# Reading the interface between a minibinder and TagF

An arginine reaches out from a loop of TagF, a type VI secretion system-associated protein from Burkholderiaceae, and hydrogen-bonds to the backbone of a 65-residue minibinder. Nearby, leucines on the target's helices meet the binder's strands.

Target sequence: MSETGFFGKVRTHGDFVARRLPAAFIEPWDRSVQAGMLEARARYGAQWLTLYLNAPVWCFALGETLCGAAAWAGVLMPGVDRVGRYFPFTLARPVAPGLLANWLRGAQPWFEMAVELALSTLAPSFDLEGFGDQVRMLDGLDGERRAPWRYACACEGENNGVGLGECLATYTAVGDSLWWSEGSAAVEPTLRVATGLLDGPRFADLLDAARAPWKAAIALHRA

Starting binder: MKITDLRYKLSRRQGSYEFFNYEGKIDGRWHKLRIARHKGIAWVVFYIDIETGDAYLSNDFVDEN

Here is the predicted structure of the unmutated complex.
Amino acid sequence: MSETGFFGKVRTHGDFVARRLPAAFIEPWDRSVQAGMLEARARYGAQWLTLYLNAPVWCFALGETLCGAAAWAGVLMPGVDRVGRYFPFTLARPVAPGLLANWLRGAQPWFEMAVELALSTLAPSFDLEGFGDQVRMLDGLDGERRAPWRYACACEGENNGVGLGECLATYTAVGDSLWWSEGSAAVEPTLRVATGLLDGPRFADLLDAARAPWKAAIALHRA
Amino acid sequence: MKITDLRYKLSRRQGSYEFFNYEGKIDGRWHKLRIARHKGIAWVVFYIDIETGDAYLSNDFVDEN
């Protein structure tokens, strides 16, 4: 049984698509994303759609209690359906309680492939049924510590220069969420930490330079 | 579709994908274009009419240049 599922809008379908994600994930996640989209529209006005459609893929990790008892890992990217309605596309998998920090240390191959799969939804050849099969290929990538992480944290103190995986493990906590990206034209490479799922202002910060306070914000640089 | 006054803005890589942002005129109206390139194939992902804010999905392939 595949662990990775998806939820959101893709260009080939006129309504939400959802596969292999339980209500315990989708319900709080959908509420958080909807509040974020509302805030992004309000904050950015005429520029909101340009910022949204050009936003980077964001990787995330959710501590326990945010979406049920499990922890979660995934990626989030701009989505649009066949009829031009906007809602982010998410790939996500559960991580057993207590295991998120250690899982993240070895998860670079999983996130690398998850980003590739999310981006493939933009391709002219995208097919939802074939995509569902491709997503199952992620199941074999976690727990492998073969490839070093491509980014390192730029911070003061003993964590400066450590690879992103160890940095993510350090910032993991029950009830907190981690968000990181390689960046875009509007967003510099960064790791951000929030208490809870993102509220509207912090979600809107994913589209442009951050305005809200985050529990932590750490610059990333290519290692 | 005929695009005039084409202006390059910026590119950024995400994974194995490259994204390019241009501006240009279509029927006298300025648009933003997001082009994706992957495995030797390039296409316009979106056109955004700057004045109205409307976006159009696209699979319009683009020459390698």

All structures and binding effects here are computed rather than measured, and they may be mistaken.

## Around the target's Arg11 and the helix bearing Glu116

The first candidate carries L57R, on the binder's fifth strand, and we'd expect weaker binding than the starting design's. Leu57 rests against the target's Arg11 and Val80. Arginine keeps Val80 and hydrogen-bonds to the backbone of Asp81 and Arg82, but Arg11 loses both this neighbor and its bond to the binder's Ser58. A positive charge may sit poorly between two target arginines.

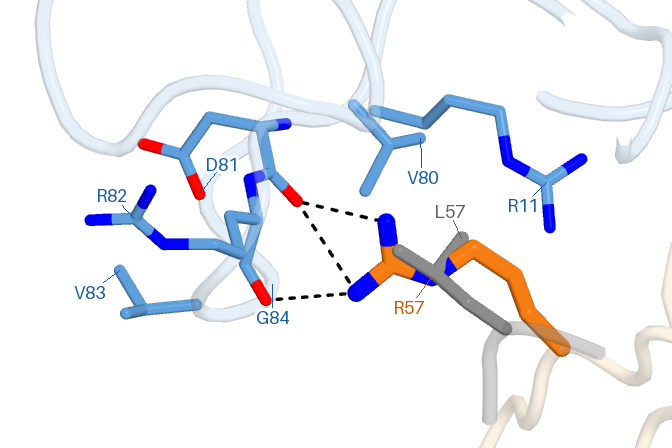
L57R is shown with the old side chain gray, the new one orange, and target residues including Arg11, Val80 and Arg82 blue. Each close-up shows one of several predicted models, with close polar atoms joined by dashes; the description keeps to bonds found in a majority of the models.

The Y17R candidate is predicted to lose a great deal of affinity. On the second strand, Tyr17 lies against the target's Leu119. Arginine still reaches it and adds a salt bridge to Glu116, while the binder's Trp43 stops packing against Leu122. An exposed ion pair competes with water, and probably cannot make up for poorer nonpolar cover.

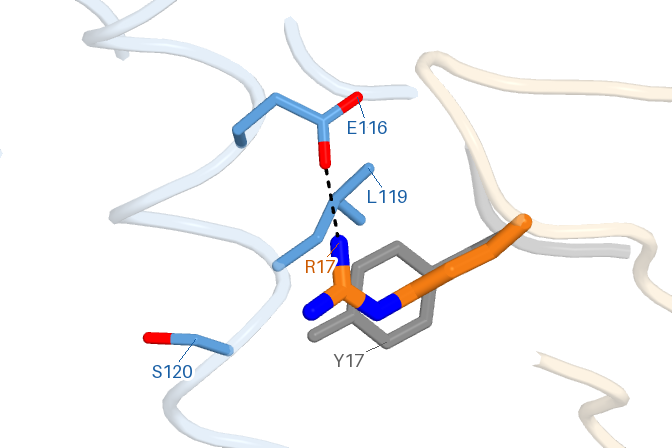
Y17R is shown with the target's Glu116, Leu119 and Ser120.

With V45L, on the fourth strand, the modelled binder appears to hold the target more tightly. Both residues bond to the target's Arg11 through their backbone and touch Leu122, and the binder's Trp43 and Ile48 actually lose some packing. Leucine's longer reach may help, but the contacts do not explain the gain. This becomes the best design so far.

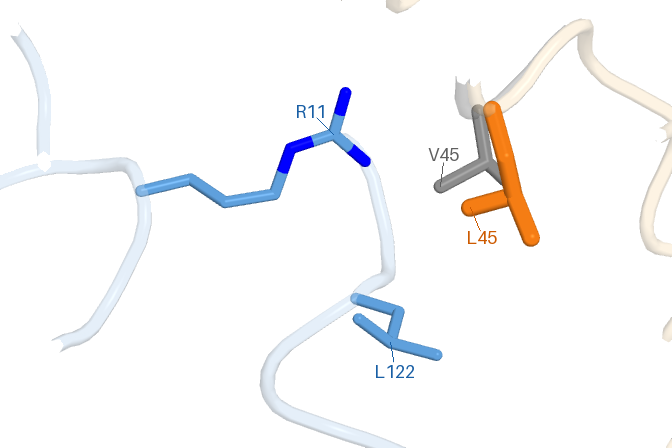
V45L is shown with the target's Arg11 and Leu122.

Judged against that design, S16R confers diminished predicted binding. Ser16, in a binder loop, hydrogen-bonds to the target's Glu116 through both backbone and side chain, whereas arginine only leans on it. Losing those bonds plausibly costs more than the opposite charge returns, even though the binder's His38 picks up a bond to Glu116. Serine stays.

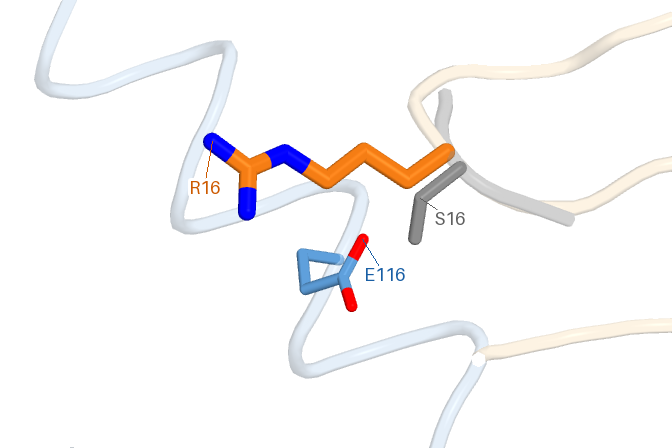
S16R is shown with the target's Glu116.

## The sheet facing the target's Leu53 and Asn54

Under R34F, on the third strand, computed binding improves. Arg34 touches and hydrogen-bonds to the target's Asn54. Phenylalanine gives up the bond but spreads across Thr50, Leu53 and Asn54, suggesting that this patch suits a broad nonpolar face. The binder's Arg12 also gains bonds to the target backbone at Asn54 and Ala55. The edit is carried forward.

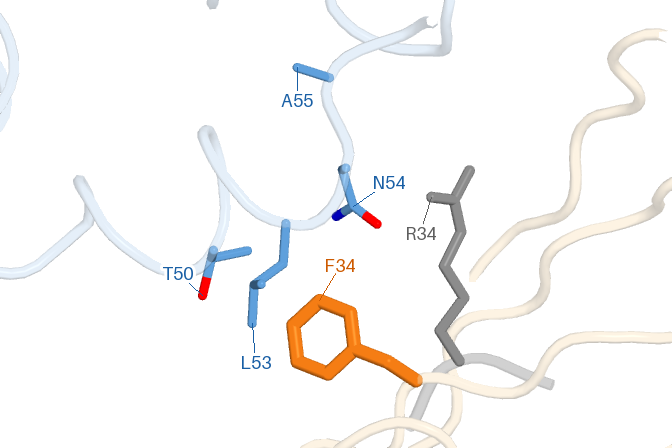
R34F is shown with the target's Thr50, Leu53 and Asn54.

The L45W candidate shows essentially unchanged predicted binding. Tryptophan keeps leucine's contacts with the target's Arg11 and Leu122 and extends to Leu53. The extra bulk brings no evident benefit, so leucine stays.

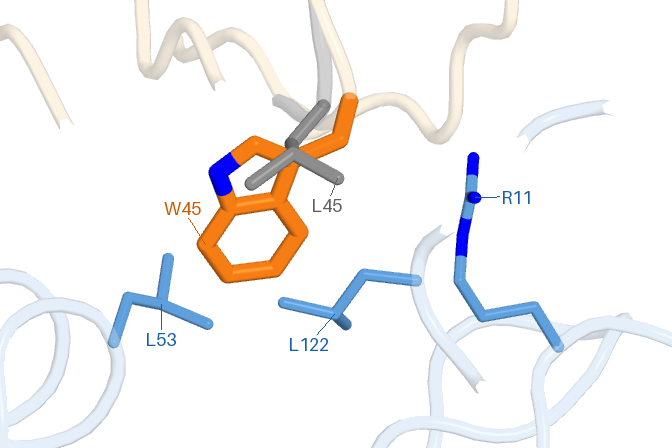
L45W is shown with the target's Arg11, Leu53 and Leu122.

For the candidate combining R12Y and E64I, we'd expect stronger binding than the best design so far. On the first strand, Tyr12 keeps arginine's contacts with the target's Asn54 backbone and Ser184. It drops the bond to Ala55, but bonds to the Asn54 side chain and lies against Asn54 and Ala185, while the binder's Gln14 loses some packing. Loop position 64 has no lasting target contact before or after. Tyrosine, offering both a ring and a hydroxyl, is a plausible contributor, but neither edit is tested alone. Both are carried forward.

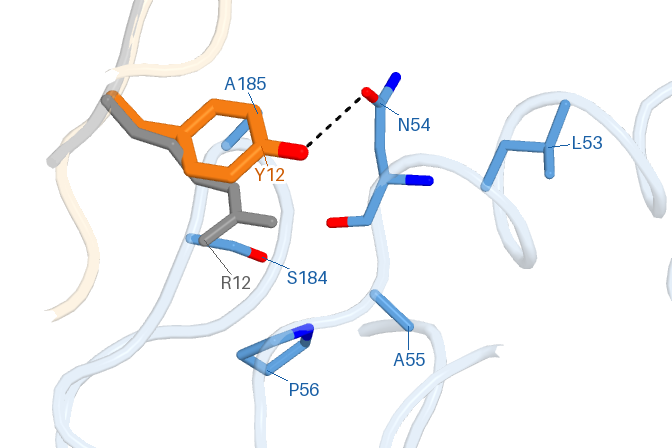
R12Y is shown with target residues including Asn54, Ala55, Ser184 and Ala185.

The F46Y candidate is predicted to keep the affinity of this new best design. Either ring on the fourth strand contacts the target's Leu53 and Val80, and the added hydroxyl finds no target partner. Phenylalanine stays.

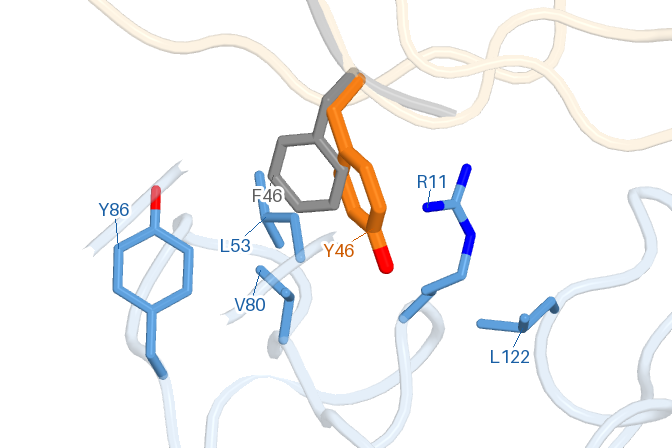
F46Y is shown with target residues including Leu53, Val80 and Tyr86.

## From the target's Leu119 to Pro124 and the neighboring loops

With F19I, the modelled binder appears to bind just as tightly. Phe19, on the second strand, covers the target's Leu119 and Leu122, whereas isoleucine only grazes Asn54. New contacts may compensate: the binder's Gln14 reaches Leu119 and Gly183, and its Gly15 bonds to Glu182. The edit is not kept.

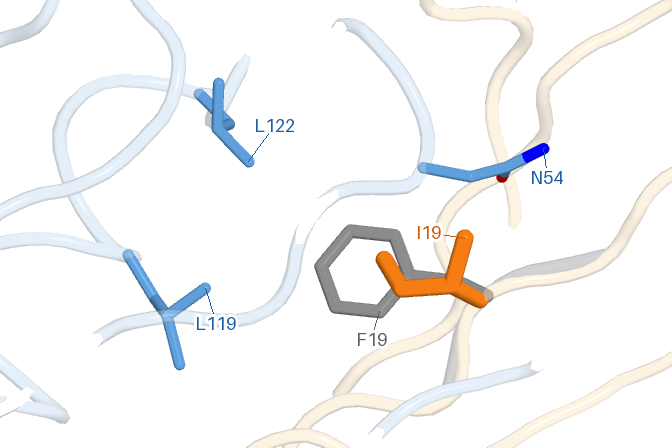
F19I is shown with the target's Asn54, Leu119 and Leu122.

Judged against the best design so far, F61H confers no clear change in predicted binding. Phe61 sits in a binder loop against the target's Pro124, and histidine makes no lasting contact. That packing seems to contribute little, though Phe61 remains.

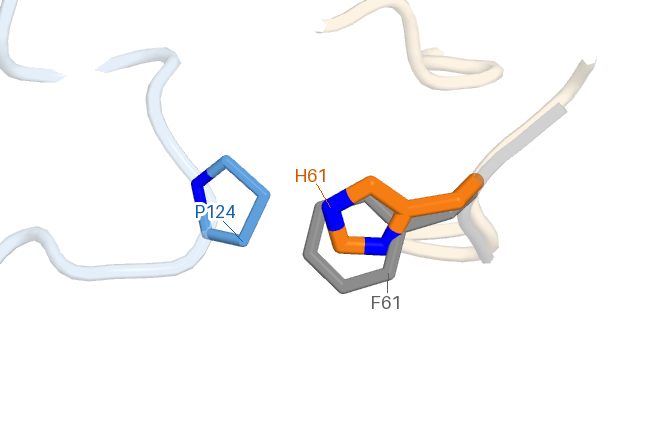
F61H is shown with the target's Pro124.

Under L57I, computed binding is preserved. Leucine here touches the target's Arg11, Val80 and Arg82, while isoleucine touches only Val80. This suggests that the earlier L57R penalty owes more to charge than to lost packing against Arg11. Leucine is retained.

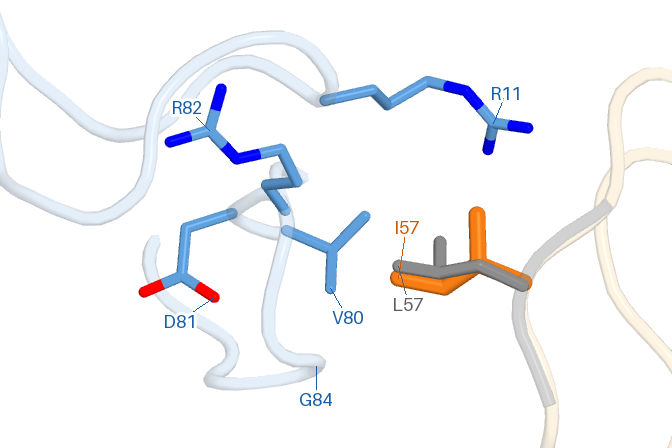
L57I is shown with target residues including Arg11, Val80 and Arg82.

The F61W candidate shows about the same predicted binding. Like histidine, tryptophan fails to settle against the target's Pro124, again implying that this contact is dispensable. The edit is set aside.

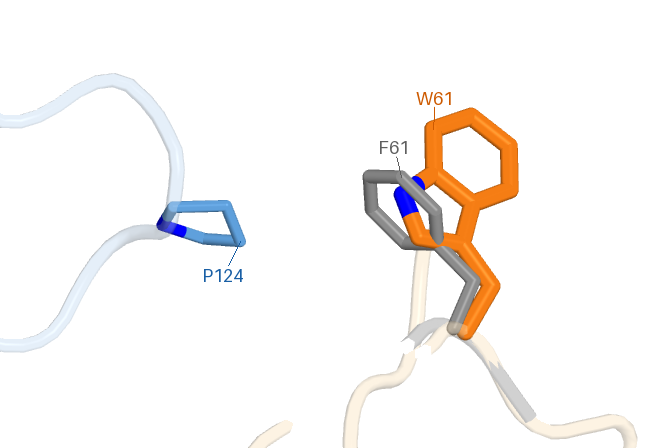
F61W is shown with the target's Pro124.

For L45E, we'd expect binding on par with the best design so far. Glutamate loses the packing against the target's Leu122 but keeps the backbone bond to Arg11, whose positive charge may offset the loss. Leucine stays, although position 45 evidently need not be nonpolar.

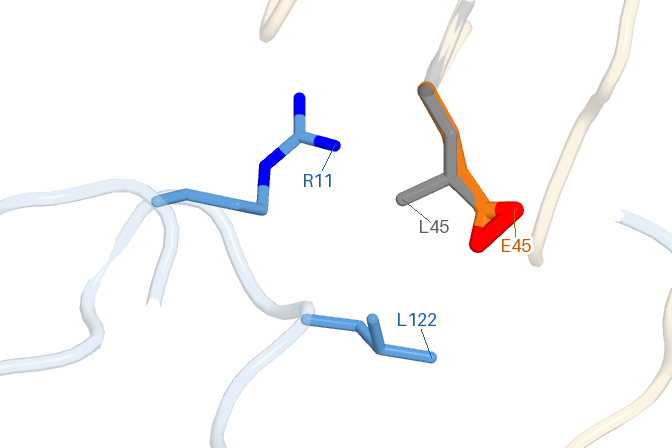
L45E is shown with the target's Arg11 and Leu122.

## Across the binder's sheet and loops

The candidate with Y17L and I48T is predicted to keep the same affinity. Leu17 takes over tyrosine's contact with the target's Leu119, while Thr48, on the fourth strand, only brushes the target's Leu49, where isoleucine packs. The binder's Trp43 loses its Leu122 packing here too, so that loss alone is unlikely to explain Y17R. Position 17 seems to need nonpolar character more than a ring. Neither edit is kept.

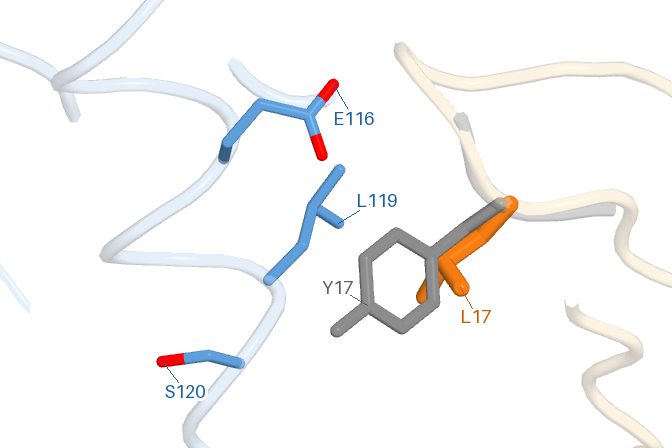
Y17L is shown with the target's Glu116, Leu119 and Ser120.

With S16H and N59F, both in loops, the modelled binder appears to bind equally well. Unlike arginine, His16 preserves the backbone and side-chain bonds to the target's Glu116, which supports their importance. Phe59 replaces asparagine's hydrogen bond to Arg11 with packing and still touches Pro124. The pair is not carried forward.

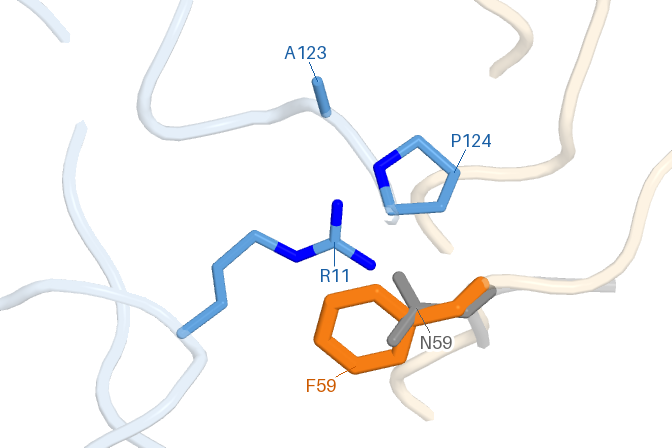
N59F is shown with the target's Arg11, Ala123 and Pro124.

Judged against the best design so far, F46V with S58E leaves predicted binding much the same. The smaller Val46 keeps the target's Leu53 but no longer reaches Val80. Loop residue 58 bonds to Arg11 through its backbone, which glutamate supplies as serine does. The edits could each be neutral or could cancel, and neither is adopted.

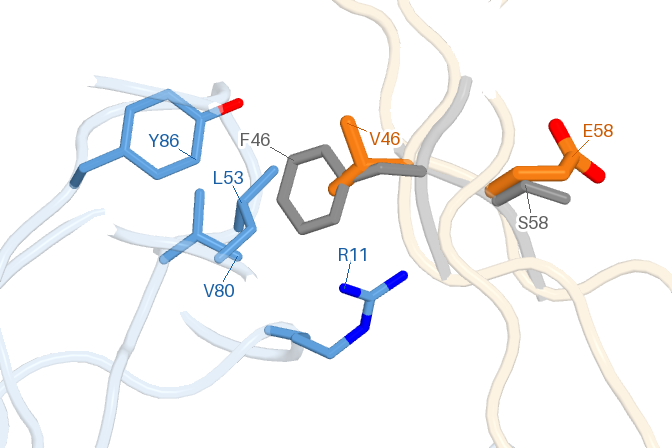
F46V and S58E are shown with the target's Arg11, Leu53, Val80 and Tyr86.

Under I48R and F61Y, computed binding is maintained. Arg48 keeps isoleucine's contact with the target's Leu49 and adds a hydrogen bond to Thr50, while Tyr61 lies on Pro124 as phenylalanine does. The extra bond brings no net gain, and the design stays as it is.

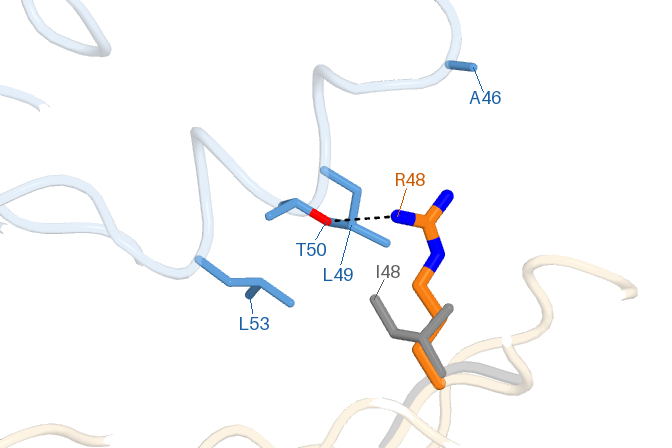
I48R is shown with target residues including Leu49, Thr50 and Leu53.

The candidate with F46Y and N59Y shows no appreciable change in predicted binding. Tyr46 again keeps the contacts with the target's Leu53 and Val80. Tyr59 trades the hydrogen bond to Arg11 for packing against Arg11 and Ala123 while retaining Pro124, apparently an even exchange. Neither edit is kept.

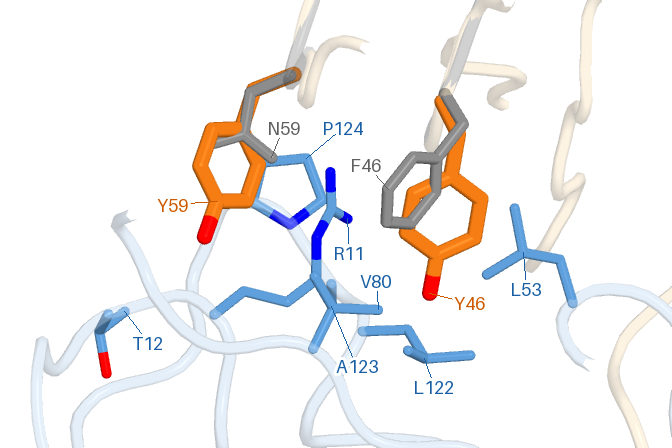
F46Y and N59Y are shown with target residues including Arg11, Leu53, Val80 and Pro124.

## The whole interface

The best design overall carries R12Y, R34F, V45L and E64I. It is predicted to bind far better than the start, and its interface is modelled with confidence.

Final binder: MKITDLRYKLSYRQGSYEFFNYEGKIDGRWHKLFIARHKGIAWVLFYIDIETGDAYLSNDFVDIN

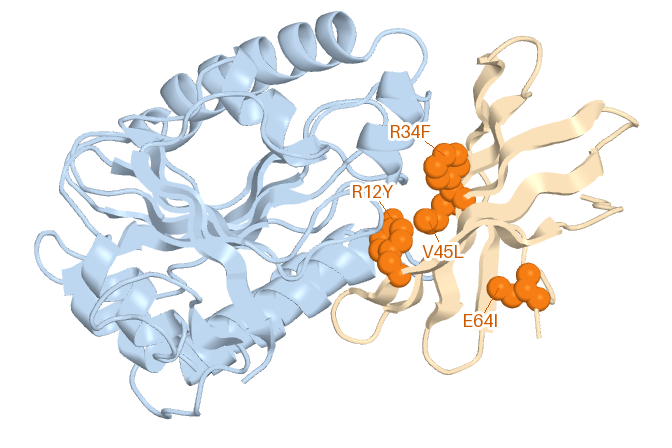
The final complex is shown with the target pale blue, the binder pale orange, and side chains that differ from the start as orange spheres.

The predictions favor aromatic cover around the target's Asn54: phenylalanine at binder position 34 and tyrosine at 12, the latter tested only alongside E64I. At 45, leucine outperforms valine, and tryptophan or glutamate does about as well as leucine, all keeping the backbone bond to Arg11. Position 16 suits a hydrogen-bonding partner for Glu116, such as serine or histidine. Position 17 suits tyrosine or leucine over Leu119, and 57 suits leucine or isoleucine against Val80.

Binder positions 19, 46, 48, 58, 59 and 61 tolerate the replacements tried. The predictions argue against arginine at 16, 17 and 57, even where it offers a salt bridge or new hydrogen bonds.